Scientist: The target is a Clr5 domain-containing protein from Dactylonectria estremocensis, possibly just one domain of it: MPRPVINISHLRQEITILYEDELTIQSIIESLSSDYGIGIGRSTLYRNLKEWGLSRQVKTTTSPALRDRIKQMFFQDCLKDKLILRRLQDEGYTISIAGLRKIRKEHGMFRR

The starting binder is an antibody Fv, numbered sequentially along each chain: VH: EVQLQQSGPELVKPGASVKVSCKASGYTFTYGRLYWVKQNHGESLEWIAYINLLPGKAFYNQKFQGKATVTLDKSSSTAFMHLNSLTSEDSAVYYCARFTMLGSFWGQGTLVTVSA VL: QAVVTQESALTTSPGETVTLTCRSSTGAAMAEYLVNWVQEKPDHLFSGLIGVPNNRAPGVPARFSGSLTGDKAVLTITGAQTEDEAIYFCALRYGRNLVFGGGTKLTVL

The predicted pose of the binder on its target:
């Protein structure tokens, strides 16, 4: 039996306005949960935004700024790789989990 | 617990301005909309504006465009509403309010009286 | 430019069940809105009662409940108490807009 498609079409206008209000993806998810009682995942939100023709630019460069941002989240905020990756993507970076781990390894970012 | 504490009552002359504050206590001052609402003498309620707490951008009811300006100080968890060029029609109780799936949370209100 | 309509006044007695209604002038199904119920008591004291769709706010008695039926939102007070005498507003959110009904003054005699 195919999984039912979650219909959020009645929320399209609300989500579009939040998106146009320049909320981050995480802020939109939290606002939907907090204000509208709707729990959707990041991938569901991305898919719907793309389907509706709403996309934000994604940064694709490896740079000192990216490295320093990773270092801050790893050492100062003590975040795990999955959460670091999610925050980088919300900030507009294009990076994979493999790319993140490569940068950490190359710069000696290890925890014991 | 979420609480919204507003500044005290204002008595001002026509043509003056007033700035109402709304200080939140609690963790939820991070996301969502904070609305400003006017209660007219006849009990009616109208929304004036809202601010998205992140990134701190305000949006206005067309009726109040140019009358109200809403700002946010994230470091103090305080929102502000500035009303300009006051007339007797601006005499009202003003509220900040947050609407969630668990209901709404309201400030205690700020009475603004515009008197010649 | 929706107009939200509520009964202007209702009278009930302690222990009785009373219903307050809220509808949009557009005739749109109430499920298209995010509906909240709000109580105003003397000295301009506003308290949220019911969130979306029928979540009682913390501390709100179980006698308060909300429901949606077609183009109506309904607030039900099952076994009204004298302290329930107040003005009740519905608030509808849609897009950027927050629209209030005119309020229902409930008298409990």

How does it sit on the target?

Colleague: The prediction can't place it reliably. All structures and binding changes here come from a computational model assessing predicted interfaces, not from measurement.

Scientist: The first step pairs heavy T to D at position 100 with light R to P at position 96, both in CDR3 loops, neither with known contacts. What happens?

Colleague: Predicted affinity falls. The placement remains uncertain, so contacts can't explain why, and the parent stays.

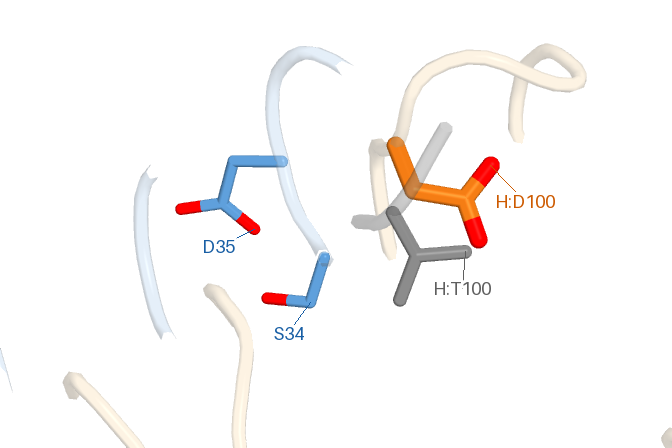
Heavy T to D at position 100 near target S34 and D35, with the old side chain gray, the new one orange and target residues blue. Only one of the repeated predictions is pictured each time, with dashes for its possible hydrogen bonds; only those that persist from model to model count as bonds in the text.

Scientist: And light R to H at position 96, alone?

Colleague: That comes out behind in the prediction and is dropped. There is still no dependable pose to interpret.

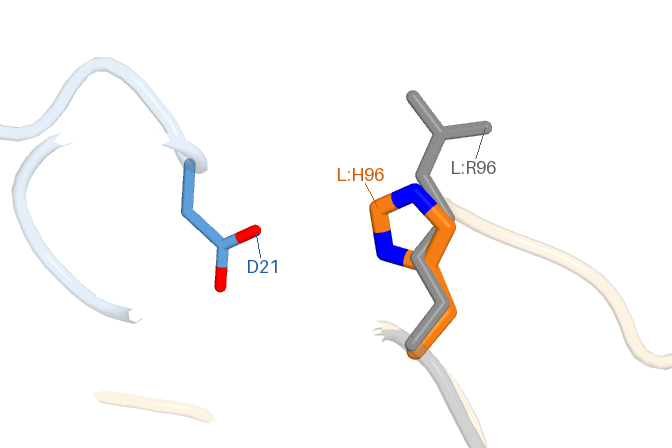
Light R to H at position 96 near target D21, with the old binder overlaid on the new pose.

Scientist: What about heavy R to K at position 33, in CDR-H1, also without established contacts?

Colleague: Predicted affinity rises sharply, and this becomes the parent. A definite pose emerges, with heavy K33 forming a salt bridge to target E14 and a backbone hydrogen bond to target D35. Both side chains are positive, so lysine's smaller tip probably fits where arginine's broad one doesn't.

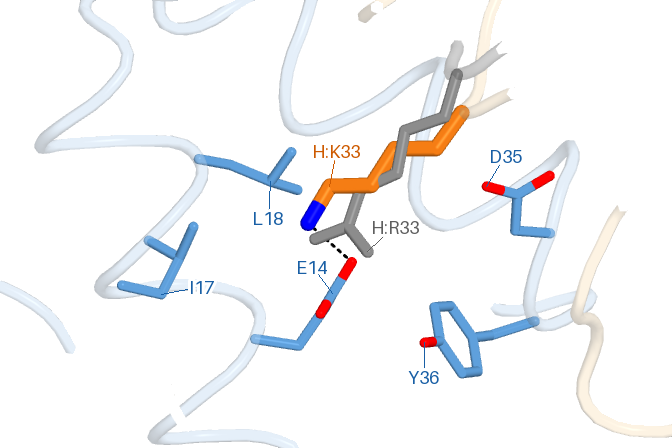
Heavy R to K at position 33 among target E14, I17, L18, D35 and Y36.

Scientist: Heavy Y31 now rests against target S27 and E30, with a backbone hydrogen bond to S34. How does Y to W at position 31 fare?

Colleague: The modelled interaction gets much weaker, so tyrosine stays. Tryptophan keeps the packing but not the hydrogen bond, and light Y94 loses touch with target Q13. The larger ring may displace the binder.

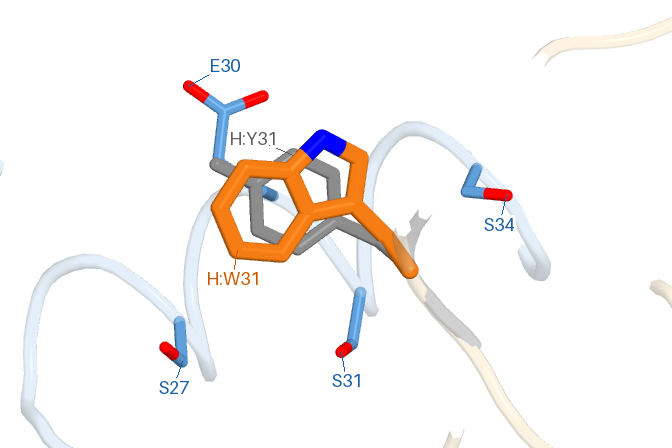
Heavy Y to W at position 31 beside target S27, E30, S31 and S34.

Scientist: In CDR-H2, heavy L54 only grazes target L23 and S27. What does L to D at position 54 do?

Colleague: It comes out ahead in the prediction and is carried forward. Aspartate hydrogen-bonds to target S27, with a backbone bond there too. A short polar side chain seems to suit that serine better than a loosely packed hydrophobic one.

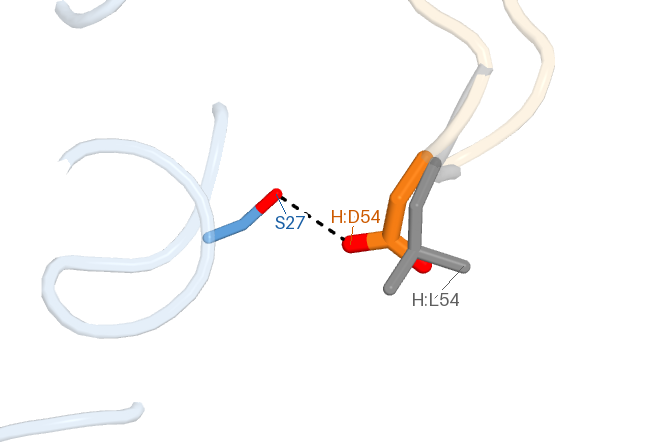
Heavy L to D at position 54 beside target S27.

Scientist: Light Y94, in CDR-L3, leans on target Q13. What about Y to T at position 94?

Colleague: Predicted affinity holds about level, and the parent stands. Threonine hydrogen-bonds to target Q13, as does the backbone of light G95, perhaps offsetting the missing ring.

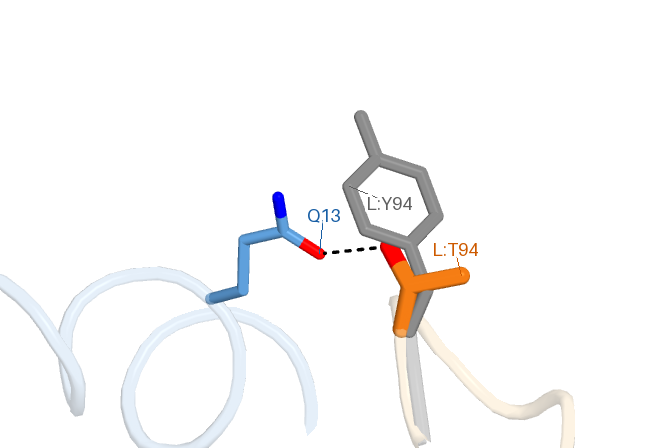
Light Y to T at position 94 beside target Q13.

Scientist: Next come heavy P to L at position 55 and light L to M at position 34, in CDR-L1. The proline contacts target L23, and the leucine target Y36.

Colleague: Together they fall far behind in the prediction and are discarded. Both contacts persist, and methionine also reaches target E14. But heavy Y50 stops packing against target D21, and backbone-involving hydrogen bonds vanish from heavy D54 to target S27 and heavy R98 to target S34. Proline may brace CDR-H2, though either replacement could be responsible.

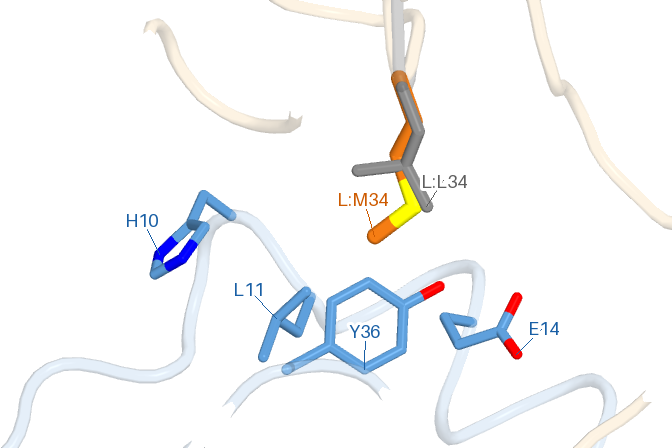
Light L to M at position 34 among target H10, L11, E14 and Y36.

Scientist: Heavy F59 lies against target D21. Does F to H at position 59 change anything?

Colleague: The modelled interaction is essentially unchanged, so phenylalanine remains. Histidine keeps the packing and adds a hydrogen bond to target D21, which may only repay the cost of shedding water.

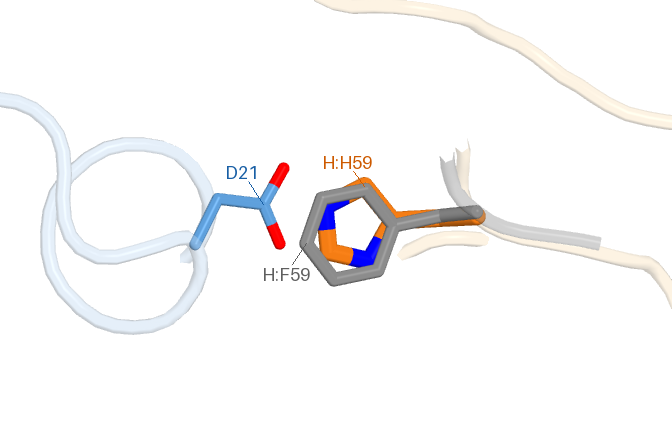
Heavy F to H at position 59 beside target D21.

Scientist: Light R96 now packs against target I17 and forms a salt bridge with D21. What follows from R to Y at position 96?

Colleague: A steep fall in predicted affinity, so the parent is kept. Tyrosine still touches target I17, but the salt bridge goes, as does heavy D54's backbone bond to target S27. The positive charge probably matters, which would fit the earlier histidine and proline results, uncertain as their poses are.

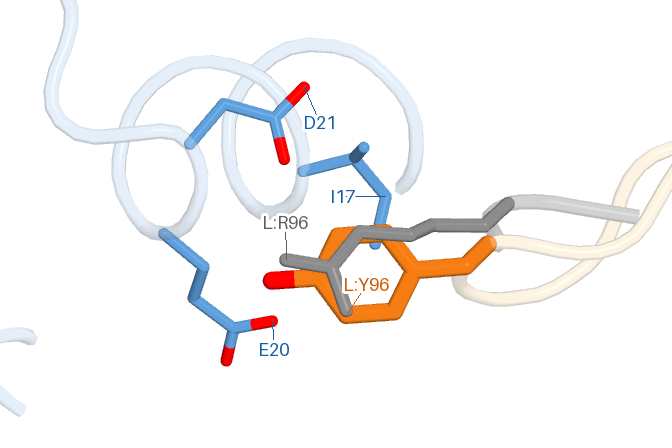
Light R to Y at position 96 near target I17, E20 and D21.

Scientist: Back to heavy Y31, with its contacts to target S27, E30 and S34. How about Y to R at position 31?

Colleague: It trails the parent badly in the prediction and is dropped. Arginine packs against target E30 and S34 without forming a salt bridge. Heavy D54 loses its backbone bond to target S27 and ends up near the like-charged target E30. Taken with tryptophan, this suggests tyrosine's particular shape helps seat the loops.

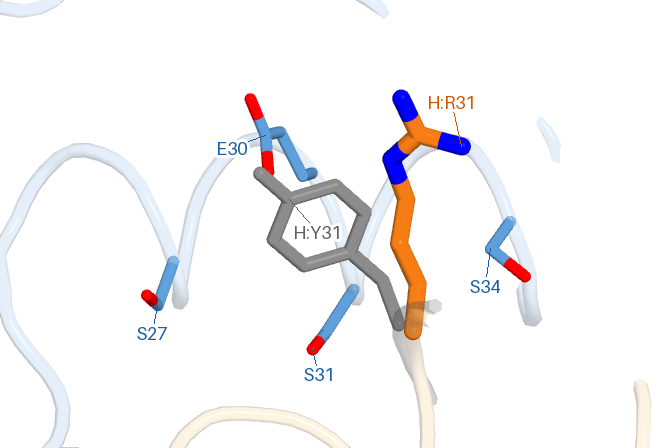
Heavy Y to R at position 31 beside target S27, E30, S31 and S34.

Scientist: Now heavy D to E at position 54 with heavy R to N at position 98. D54 bonds to target S27, while R98, in CDR-H3, hydrogen-bonds to target S34 and pairs with D35's charge.

Colleague: The modelled interaction weakens greatly, and neither is kept. Glutamate merely brushes target L23 and S27, and asparagine holds no lasting contact. Heavy K57 gains a salt bridge to target E22, but heavy Y31, G32 and K33 lose their backbone bonds. Glutamate may be too long and asparagine too short and uncharged, but their effects can't be separated.

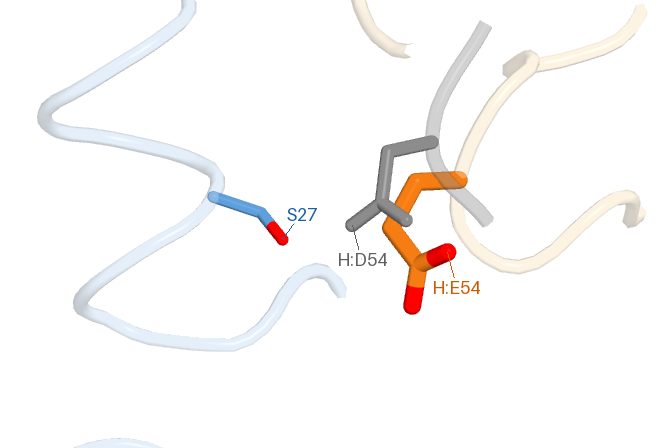
Heavy D to E at position 54 beside target S27.

Scientist: Heavy G32 makes a backbone hydrogen bond to target S31. What does G to N at position 32 give?

Colleague: Predicted affinity drops a long way, so glycine stays. Asparagine hydrogen-bonds to target S34 and touches D35, but the backbone bonds at heavy positions 31, 32, 33 and 54 disappear. A side chain here may push the loop off the helix.

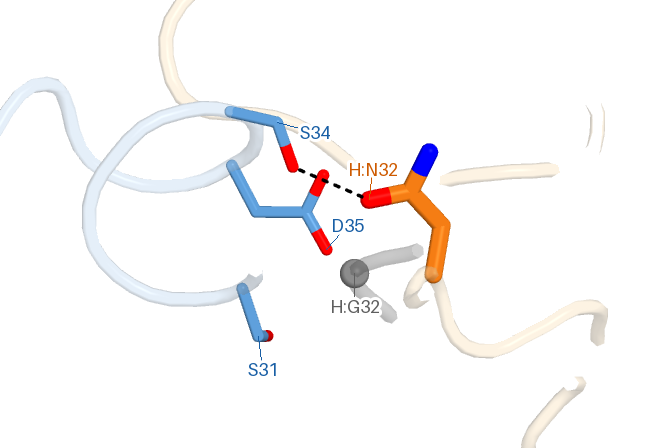
Heavy G to N at position 32 near target S31, S34 and D35.

Scientist: And G to R at position 32, from that same glycine?

Colleague: Also far behind in the prediction, and set aside. Arginine hydrogen-bonds to target S27 instead of S31, and heavy M101 gains packing against target D35. Yet heavy K33, D54 and R98 lose bonds involving backbone, again suggesting crowding.

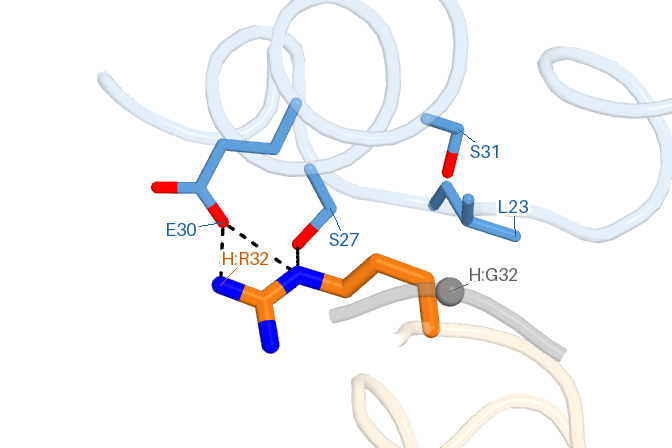
Heavy G to R at position 32 near target L23, S27, E30 and S31, with the old binder overlaid on the new pose.

Scientist: Light R93 has a salt bridge to target E14 and a hydrogen bond to Y36. What about R to M at position 93?

Colleague: Predicted affinity hardly moves, and the parent carries on. Methionine only skims target Y36, so those bonds look dispensable, possibly because heavy K33 already pairs with target E14.

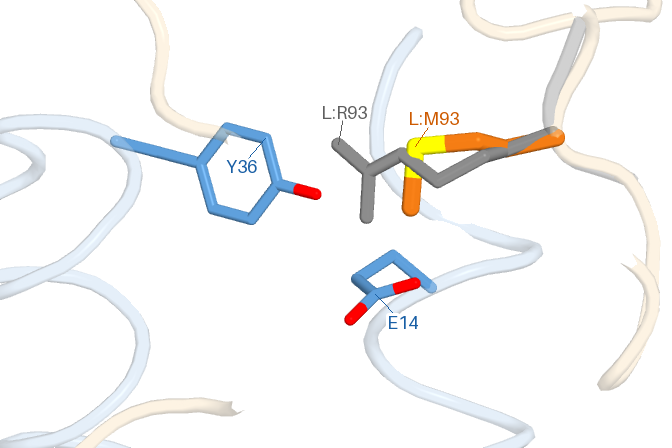
Light R to M at position 93 near target E14 and Y36.

Scientist: How does heavy G to D at position 32 go, where glycine bonds to target S31?

Colleague: The modelled interaction gets far weaker, and it is rejected. The binder can no longer be placed reliably. Neutral, positive and negative replacements all suffer here, which points to lack of room, with repulsion from target D35 perhaps adding to aspartate's trouble.

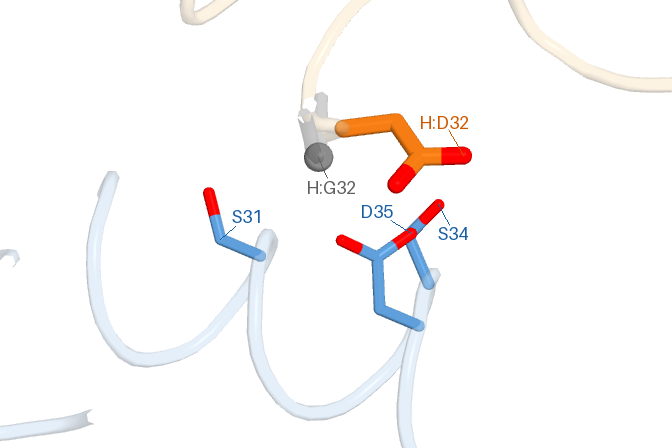
Heavy G to D at position 32 near target S31, S34 and D35, with the variant overlaid on the earlier design's pose.

Scientist: Heavy T100 sits against target D35. And T to V at position 100?

Colleague: The prediction has them about even, so threonine is retained. The similarly shaped valine packs against the same residue, suggesting the hydroxyl contributes little.

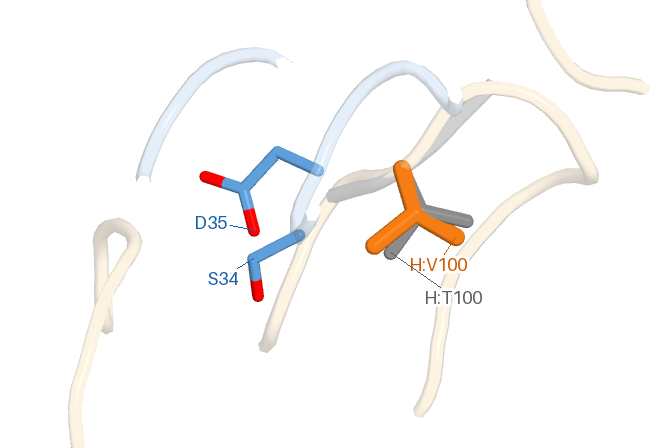
Heavy T to V at position 100 near target S34 and D35.

Scientist: Then heavy N to H at position 52 with heavy M to Q at position 101. N52 hydrogen-bonds to target D21 and touches L23. M101 bonds backbone to backbone with target D35 and rests on Y36.

Colleague: Predicted affinity rises, and both are adopted. Histidine keeps asparagine's contacts and adds packing against target D21, while heavy Y50 stops packing there. Glutamine repeats methionine's contacts. The ring may fill the space better, but neither replacement can be credited alone.

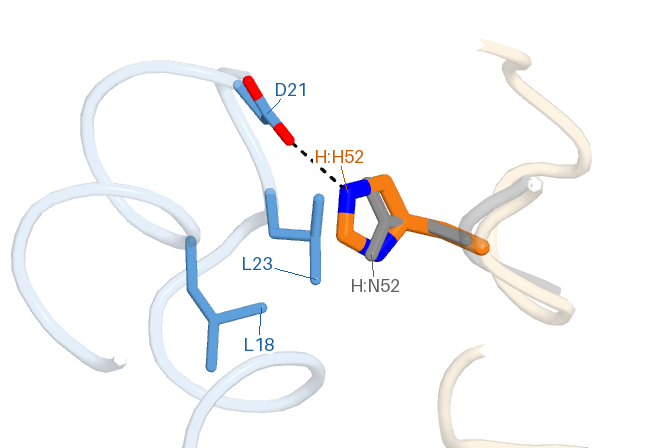
Heavy N to H at position 52 near target L18, D21 and L23.

Scientist: Which design is best overall?

Colleague: That one, with heavy K33, H52, D54 and Q101. It has a confident pose and is far ahead of the start in predicted affinity: VH: EVQLQQSGPELVKPGASVKVSCKASGYTFTYGKLYWVKQNHGESLEWIAYIHLDPGKAFYNQKFQGKATVTLDKSSSTAFMHLNSLTSEDSAVYYCARFTQLGSFWGQGTLVTVSA VL: QAVVTQESALTTSPGETVTLTCRSSTGAAMAEYLVNWVQEKPDHLFSGLIGVPNNRAPGVPARFSGSLTGDKAVLTITGAQTEDEAIYFCALRYGRNLVFGGGTKLTVL

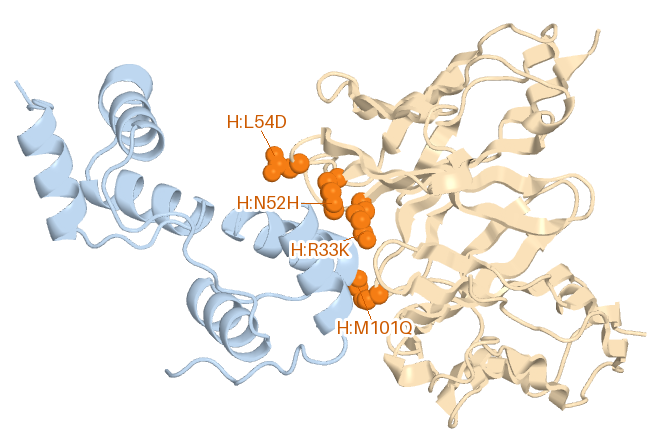
The final complex, with the target pale blue, the binder pale orange and side chains that differ from the start as orange spheres.

Scientist: So what does this target want from a binder?

Colleague: The predictions favor positive side chains facing its acidic residues: lysine specifically at heavy 33 for target E14, arginine at light 96 for target D21, and probably arginine at heavy 98 for target D35.

They also favor a close fit to the helix spanning target S27 to D35, with tyrosine at heavy 31, glycine at heavy 32 and a short, polar aspartate at heavy 54. Around target D21 and L23, the preferred design uses heavy Y50 and H52 for hydrogen bonds and heavy P55 for packing, while heavy Q101 holds target D35 and Y36.

Heavy 59 and 100 and light 93 and 94 tolerate the replacements tried. Avoid side chains at heavy 32, tryptophan or arginine at heavy 31, and losing the charge at light 96. In these predictions, a new contact doesn't make up for disturbing the backbone hydrogen bonds along that helix.